Mutating a nanobody against a bacterial copper-binding protein

The target is a copper-binding protein from Pseudomonadota, or possibly one domain of it: MKTHFAIAAVATLALSGLAYAKGDLTLKPTELEELTVGLGDSGFGVSQQKYELETGKSYTLTIKSTGKKECAWQSPGLFQNIFLRKVEAGGMEIKAVHLTELEFEEEGEAEMFFVPIKPGNYAWYCKGMEERGMKGEFIVK

The starting binder is a nanobody of 115 residues: QVQLQESGGGLVQAGGSLRLSCAVSGITENIKGIYWYRQAPGKQRELVAIIYKSGSAFYADSAKGRFTISRDNTKNTVYLQMDNLKPEDTAVYYCNAFYNHQNYWGQGTQVTVSS

Modelled complex:
Amino acid sequence: MKTHFAIAAVATLALSGLAYAKGDLTLKPTELEELTVGLGDSGFGVSQQKYELETGKSYTLTIKSTGKKECAWQSPGLFQNIFLRKVEAGGMEIKAVHLTELEFEEEGEAEMFFVPIKPGNYAWYCKGMEERGMKGEFIVK
Amino acid sequence: QVQLQESGGGLVQAGGSLRLSCAVSGITENIKGIYWYRQAPGKQRELVAIIYKSGSAFYADSAKGRFTISRDNTKNTVYLQMDNLKPEDTAVYYCNAFYNHQNYWGQGTQVTVSS
Repeated sequence: MKTHFAIAAVATLALSGLAYAKGDLTLKPTELEELTVGLGDSGFGVSQQKYELETGKSYTLTIKSTGKKECAWQSPGLFQNIFLRKVEAGGMEIKAVHLTELEFEEEGEAEMFFVPIKPGNYAWYCKGMEERGMKGEFIVK
Repeated sequence: QVQLQESGGGLVQAGGSLRLSCAVSGITENIKGIYWYRQAPGKQRELVAIIYKSGSAFYADSAKGRFTISRDNTKNTVYLQMDNLKPEDTAVYYCNAFYNHQNYWGQGTQVTVSS
């Protein structure tokens, strides 16, 4: 009596995606629509209130003030949860580890270059003018 | 080198229409944001209208319902259609853009609205 046992090998199919190194995440930024503050006869108008962003993507945002109202432009939540590449203003490239405020005392503009690193909803505002409607948010996914 | 050039100004009677153009040259990208300003003699320059990259527009209260801003990206040109013109619209009209972290201004085009 001779019995041959076939050993059945269970092959587990693993579906794996190829992972890549992303390289320098700051390159080739997506240009966000320009934000204008100080619109309307009262000067409390803003051009838009909401930006939808993705973590790990590079962006540039230009903020322009009409100068009708001083705007101490802040977004503490966003500033703490991005890599800041630079700010361009007045013919300068400003390289800083951290940003707390862009203050527009008069008509002027600044361009931020950044990469969001943490999902969240982060308010932006002209400090002290929030109840006047000089505010909005970044929705980062 | 980036340049903005306005055209389309002229003399028109009250209730008439004009279309201003702002031609942008020296760029390799679509027009981002173009601002139309005007300045009447003895007055400060005032914002009239904005068109953004998306095609969204903003109008000053004095322009709402009478002026329409639009663009043609294939020609890198922004238009300001001005209807139902009033003597108070008489001014030099300027286009302005912020591009590559610099401000650019056109030379202006005169609009004169007679009563």

Residues are numbered sequentially along each chain, not by an antibody numbering scheme. The target site spans several strands and loops and is rich in acidic residues, among them Glu31, Glu33, Glu34, Glu88, Glu107 and Glu109. It also offers polar Thr36 and Ser47, hydrophobic Leu39 and positively charged Lys64. The nanobody meets it with all three binding loops, CDR1, CDR2 and CDR3, and part of its framework.

All structures and mutational effects described here are computed, not measured. Each mutant is made from the baseline, the best design up to that point, and compared with it.

Y35F removes the hydroxyl from the binder's Tyr35 in CDR1, which hydrogen bonds to target Glu34 and Thr36 and packs against Glu34 and Lys64. The mutant is predicted to bind much more weakly, and is set aside. It cannot be placed reliably on the target, so its contacts are unknown. Since phenylalanine keeps the ring, the hydroxyl's bonds probably help hold the starting pose.

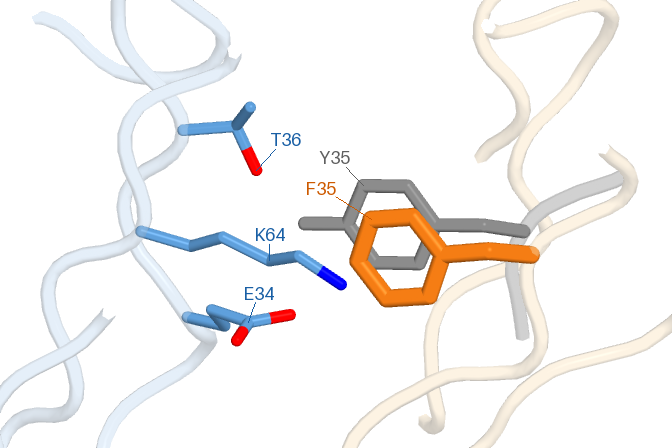
Y35F beside target Glu34, Thr36 and Lys64, with the old side chain in gray, the new one in orange and the target's residues in blue. Dashes in these pictures mark polar contacts in a single prediction; the text follows the consensus of the predictions, so the two can differ.

F58T puts a small polar residue in place of the binder's Phe58, whose CDR2 ring lies against target Leu39 and Gly40. Computed binding goes down sharply. Threonine still touches Leu39 but not Gly40, and new contacts from binder Ile50 and Tyr52 do not compensate. A broad hydrophobic ring likely covers this patch better.

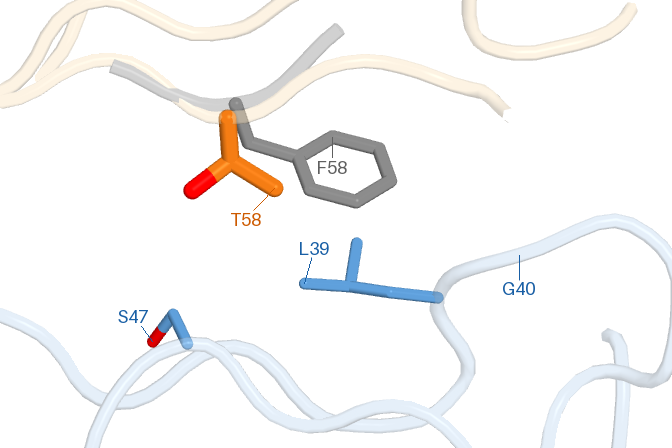
F58T with target Leu39, Gly40 and Ser47.

Y52F takes the hydroxyl off the binder's Tyr52, a CDR2 residue that packs against target Glu33, Glu34 and Ser47 and hydrogen bonds to Thr36. This mutant badly underperforms in silico, and no dependable pose emerges. The ring alone appears insufficient, presumably because it cannot bond to Thr36.

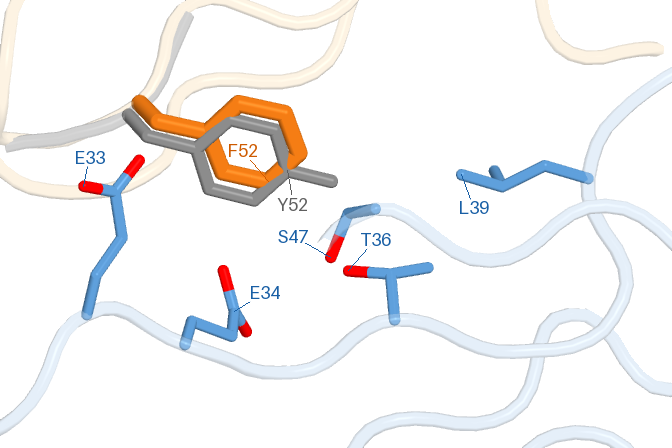
Y52F with target Glu33, Glu34, Thr36, Leu39 and Ser47.

I50L moves the branch point in the binder's Ile50, which only grazes target Thr36 and Leu39 from CDR2. Predicted binding is much weaker. Leucine packs against Thr36 and nearby residues gain contacts, but binder Lys32 and Lys53 lose their salt bridges to target Glu31, and binder Tyr35 no longer packs against Glu34. Even a change of shape at equal size seems able to unsettle its neighbors.

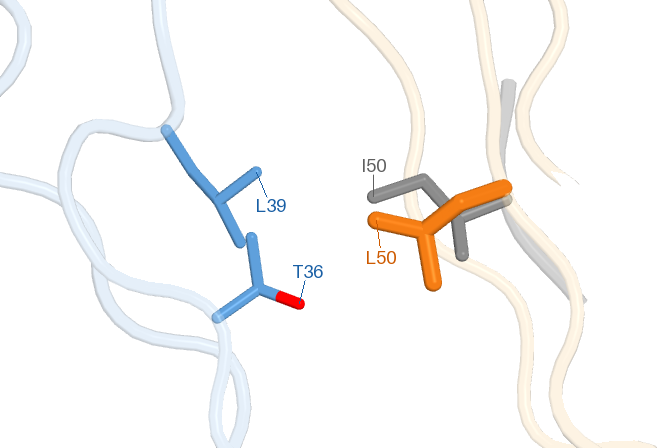
I50L with target Thr36 and Leu39.

N103K adds a positive charge in CDR3, where the binder's Asn103 hydrogen bonds to target Glu109. Computed binding is essentially unchanged, so the baseline stays. The lysine forms a salt bridge with target Glu107, while binder Arg45 loses its own bridge to that residue. Binder Asn96 and Phe98 also let go of target Lys64 and Thr62, respectively, so gains and losses may simply cancel.

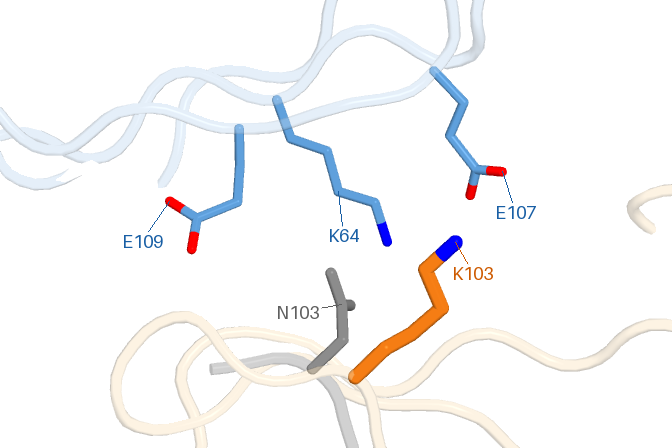
N103K with target Lys64, Glu107 and Glu109.

S54A removes the hydroxyl from the binder's Ser54 in CDR2, which hydrogen bonds to target Glu33 through both side chain and backbone. The mutant performs on a par with the baseline in silico and is not kept. Alanine retains the backbone bond, and binder Lys53 adds a backbone bond to Glu33, which may make up for the missing hydroxyl.

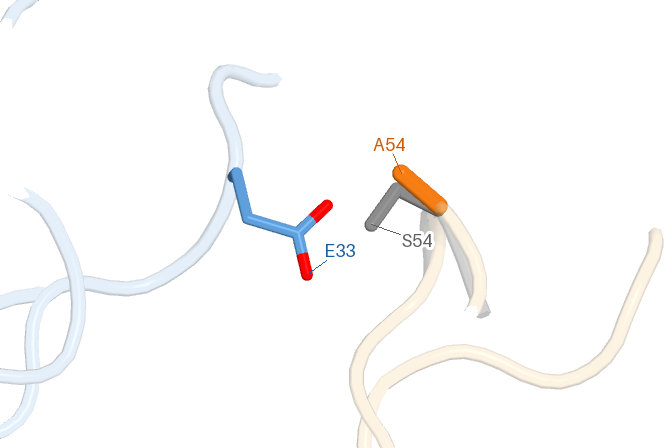
S54A with target Glu33.

Y52R sets an arginine where the binder's Tyr52 meets target Glu33, Glu34, Thr36 and Ser47. It is predicted to bind far more weakly. Arginine still packs against Glu33 and Ser47, and bonds to Gln48 and the Ser47 backbone, but gives up Glu34 and Thr36. Binder Lys53 also loses its salt bridge to target Glu31. A positive charge near glutamates apparently cannot replace the tyrosine's fit.

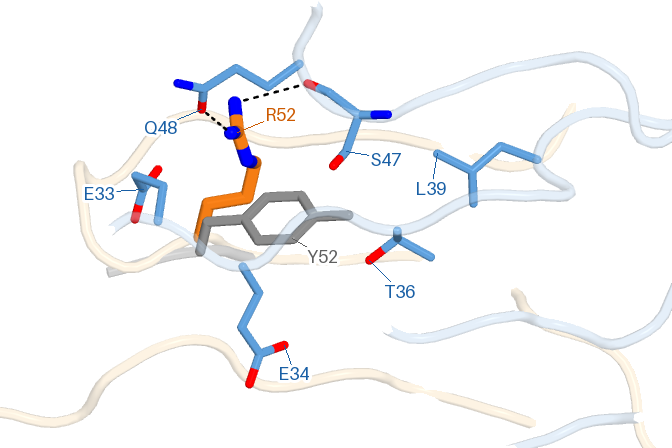
Y52R with target Glu33, Glu34, Thr36, Ser47 and Gln48.

Y35D substitutes a short acid for the binder's Tyr35, the partner of target Glu34, Thr36 and Lys64. Computed binding holds about level, and the mutation is not adopted. The nanobody now takes a different pose, with Asp35 just brushing target Phe44 and Lys69. The tie therefore compares different interfaces and does not show that aspartate can do the tyrosine's job.

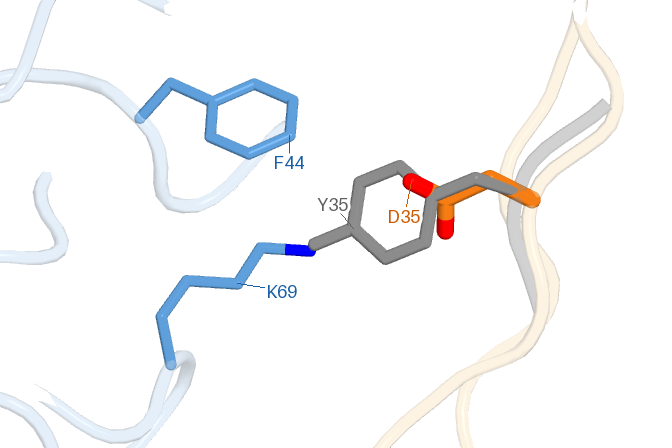
Y35D with target Phe44 and Lys69, the old binder laid onto the new pose.

E29S removes a negative charge from CDR1, where the binder's Glu29 has no lasting contact with the target. The mutant is predicted to bind more tightly and becomes the baseline. Ser29 has no lasting contact either, so direct interactions do not explain the gain. One possibility is reduced long-range repulsion from the acidic site.

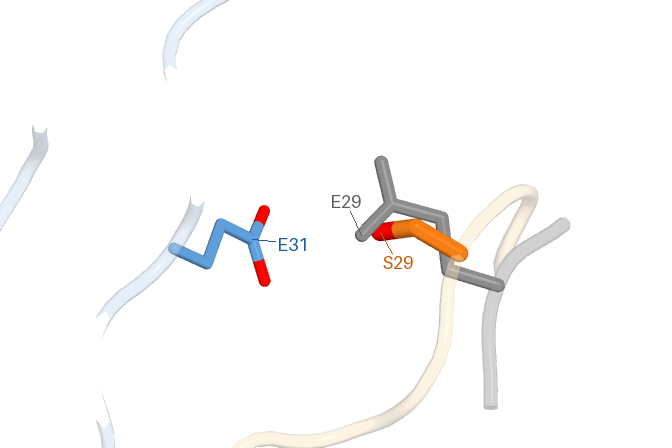
E29S with target Glu31.

Y52K, made on this new baseline, puts lysine in place of the binder's Tyr52, which contacts target Glu33, Glu34, Thr36 and Ser47. Computed binding falls steeply. Lysine keeps a hydrogen bond to Thr36 and forms a salt bridge and a hydrogen bond with Glu34, but stops packing against Glu34 and Ser47. Binder Arg45 also loses its bridge to target Glu107. Polar bonds without the ring's flat surface seem not to be enough.

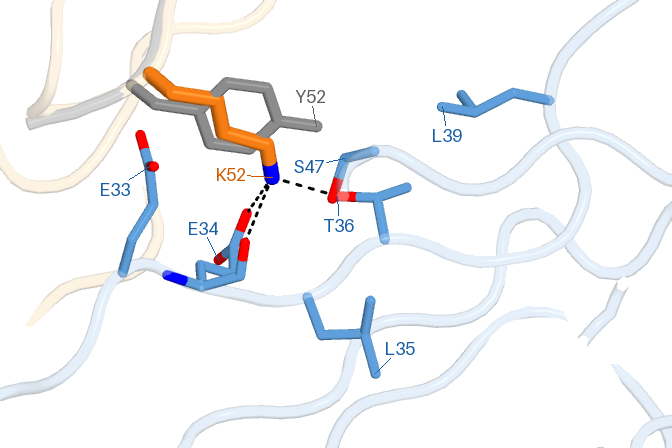
Y52K with target Glu33, Glu34, Thr36 and Ser47.

Y52L gives the same binder position a purely hydrophobic side chain, in place of the tyrosine that bonds to target Thr36 and rests on Glu33, Glu34 and Ser47. It underperforms by a wide margin in silico. Leucine packs only against Glu33. Together, the substitutions here suggest that the position needs both an aromatic ring and a hydroxyl.

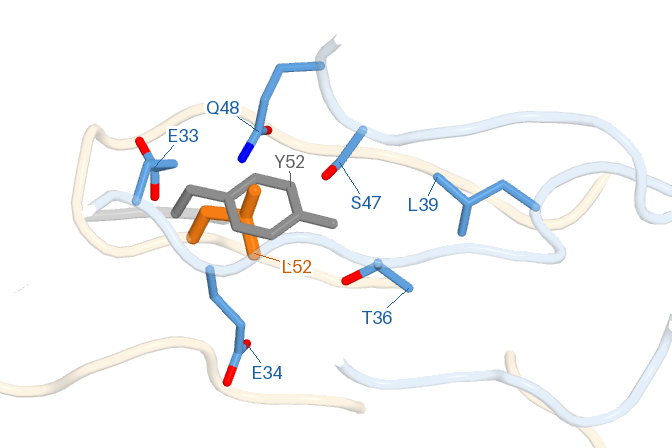
Y52L with target Glu33, Glu34, Thr36 and Ser47.

K53R exchanges one positive side chain for another in CDR2. In the current baseline, the binder's Lys53 makes only glancing contact with target Glu31 and Glu33. Predicted binding hardly moves, and lysine stays. Arginine does form a salt bridge with Glu31, but such a pair may add little if water competes for both charges.

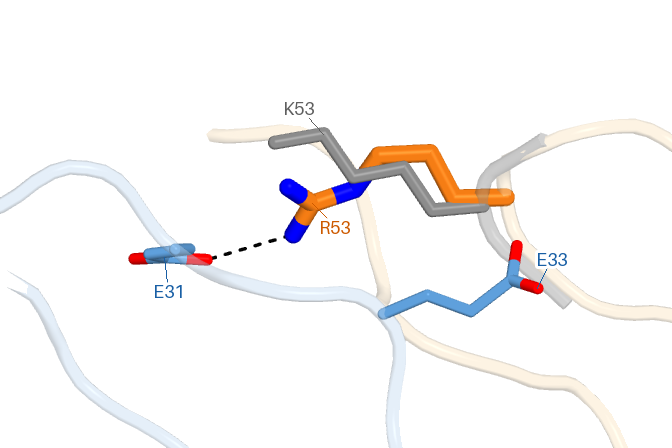
K53R with target Glu31 and Glu33.

F58Q replaces the binder's Phe58, now resting on target Leu39 alone, with a flexible amide. The mutant is predicted to bind more weakly. Glutamine packs against both Leu39 and Ser47, and binder Asp61 gains a bond to the backbone of target Asp41. As with threonine, a polar side chain is probably a poorer partner for Leu39 than the ring.

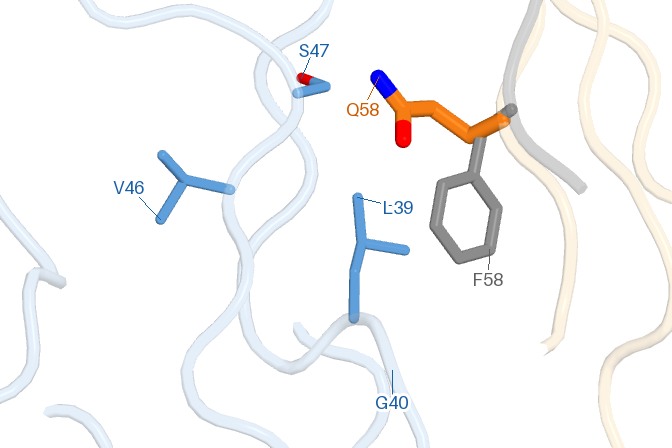
F58Q with target Leu39, Gly40, Val46 and Ser47.

N103T places threonine at the binder's Asn103, the CDR3 residue bonded to target Glu109. Computed binding goes up, and the baseline now carries E29S+N103T. Threonine preserves the Glu109 hydrogen bond, and framework Tyr37 of the binder gains one to target Lys64. The compact, branched side chain may let this region settle better while keeping the bond that lysine gave up.

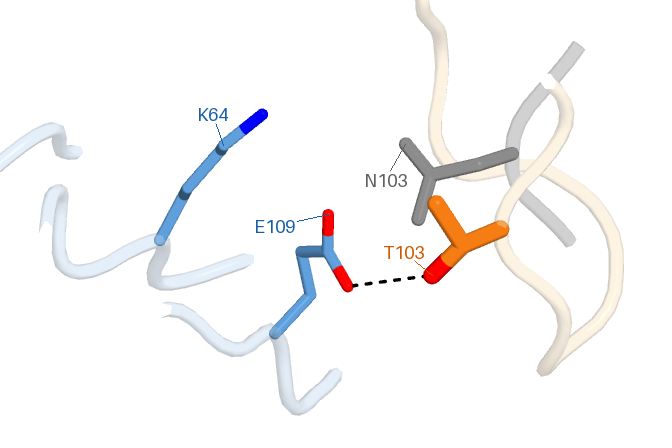
N103T with target Lys64 and Glu109.

N100S shortens the binder's Asn100, a CDR3 residue in marginal contact with target Glu88. The result is a tie in silico, and the baseline is retained. Serine touches Glu88 just as lightly, while binder Tyr37 gains packing against target Glu107. Neither side chain at position 100 seems to contribute much.

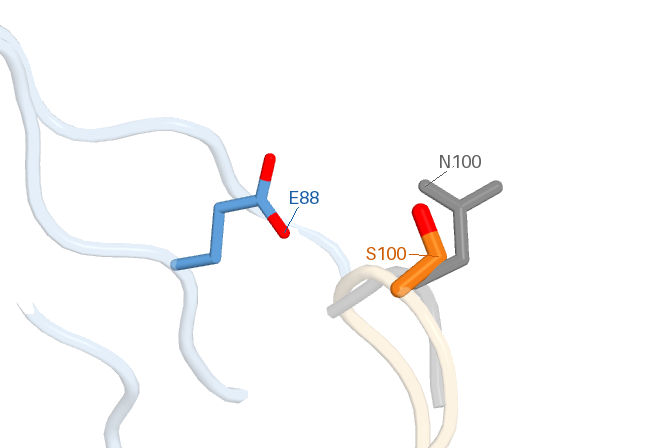
N100S with target Glu88.

Y52K is next made on the E29S+N103T baseline, where the binder's Tyr52 still contacts target Glu33, Glu34, Thr36 and Ser47. Once more, predicted binding is far weaker. Lysine makes the same contacts as before, and this time binder Ser54 loses its backbone bond to target Glu33. The likely need for tyrosine persists despite the change in CDR3.

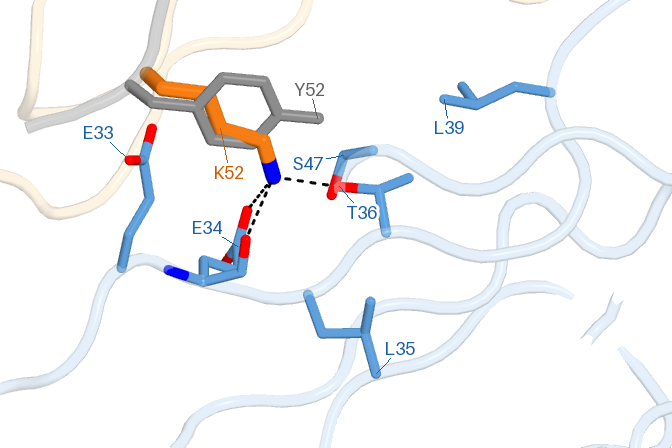
Y52K on the E29S+N103T baseline, with target Glu33, Glu34, Thr36 and Ser47.

I50Y brings a large ring to the binder's Ile50, which lightly touches target Thr36 and Leu39. Computed binding drops heavily, and the mutant has no reliable placement on the target. Crowding is a plausible cause, since even leucine disturbs the surrounding contacts. A light contact need not mean there is room to fill.

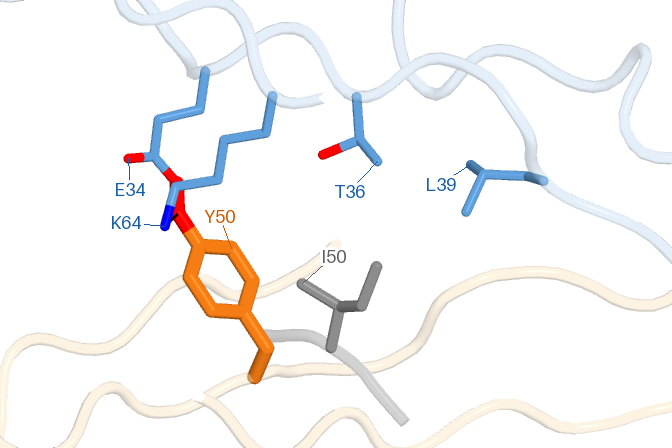
I50Y with target Glu34, Thr36, Leu39 and Lys64.

H101A trims the binder's His101 in CDR3 to a methyl group. In this baseline the histidine packs against target Glu88 and Gly91, and its backbone hydrogen bonds to both. The mutant outperforms the baseline in silico and is kept. Alanine still packs against both residues and now bonds backbone to backbone with Gly90 as well as Gly91. The bond to Glu88 is lost, as is the bridge from binder Arg45 to target Glu107. A small side chain probably lets the two backbones pair more closely.

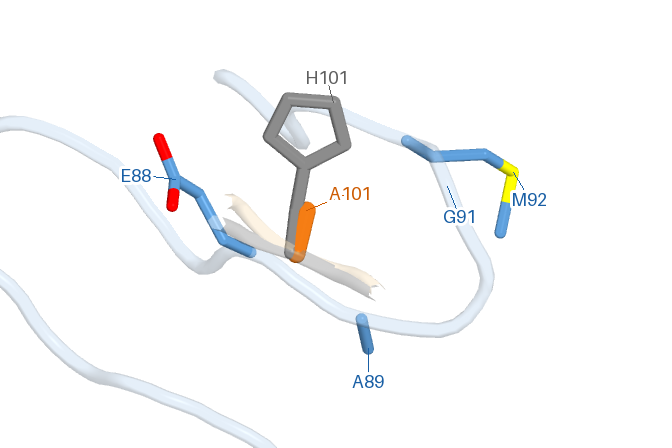
H101A with target Glu88, Ala89, Gly91 and Met92.

The best design overall is E29S+H101A+N103T, which has a confidently modelled interface and is predicted to bind much more tightly than the starting nanobody: QVQLQESGGGLVQAGGSLRLSCAVSGITSNIKGIYWYRQAPGKQRELVAIIYKSGSAFYADSAKGRFTISRDNTKNTVYLQMDNLKPEDTAVYYCNAFYNAQTYWGQGTQVTVSS

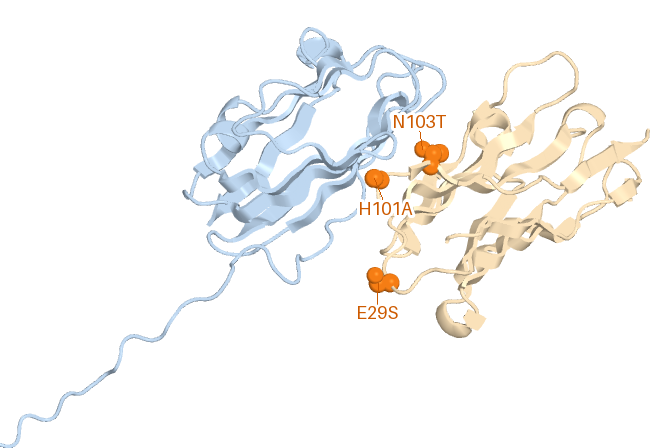
The final complex, with the target in pale blue, the binder in pale orange and the side chains that differ from the start as orange spheres.

Against this target, the predictions favor an aromatic core on the binder. Tyr35 and Tyr52 both hydrogen bond to target Thr36 and pack against the neighboring glutamates, and neither tolerates losing its hydroxyl. Phe58 covers target Leu39 better than the polar residues tried, and position 50 does best as isoleucine. Around this core, binder Tyr37 and Asn96 bond to target Lys64, Phe98 packs against Thr62 and Glu109, and Lys32 and Lys53 pair with target glutamates, though the importance of these contacts is not directly established.

At the edges, the predictions favor small, uncharged binder residues: serine over glutamate at 29, alanine at 101 against the backbone of target Gly90 and Gly91, and threonine at 103 to bond with target Glu109. Positions 53, 54 and 100 accept the modest changes tried. Avoid replacing the core aromatics, reshaping or enlarging Ile50, and counting on new salt bridges just because the site is acidic, since those introduced at binder positions 52, 53 and 103 bring no gain in predicted binding.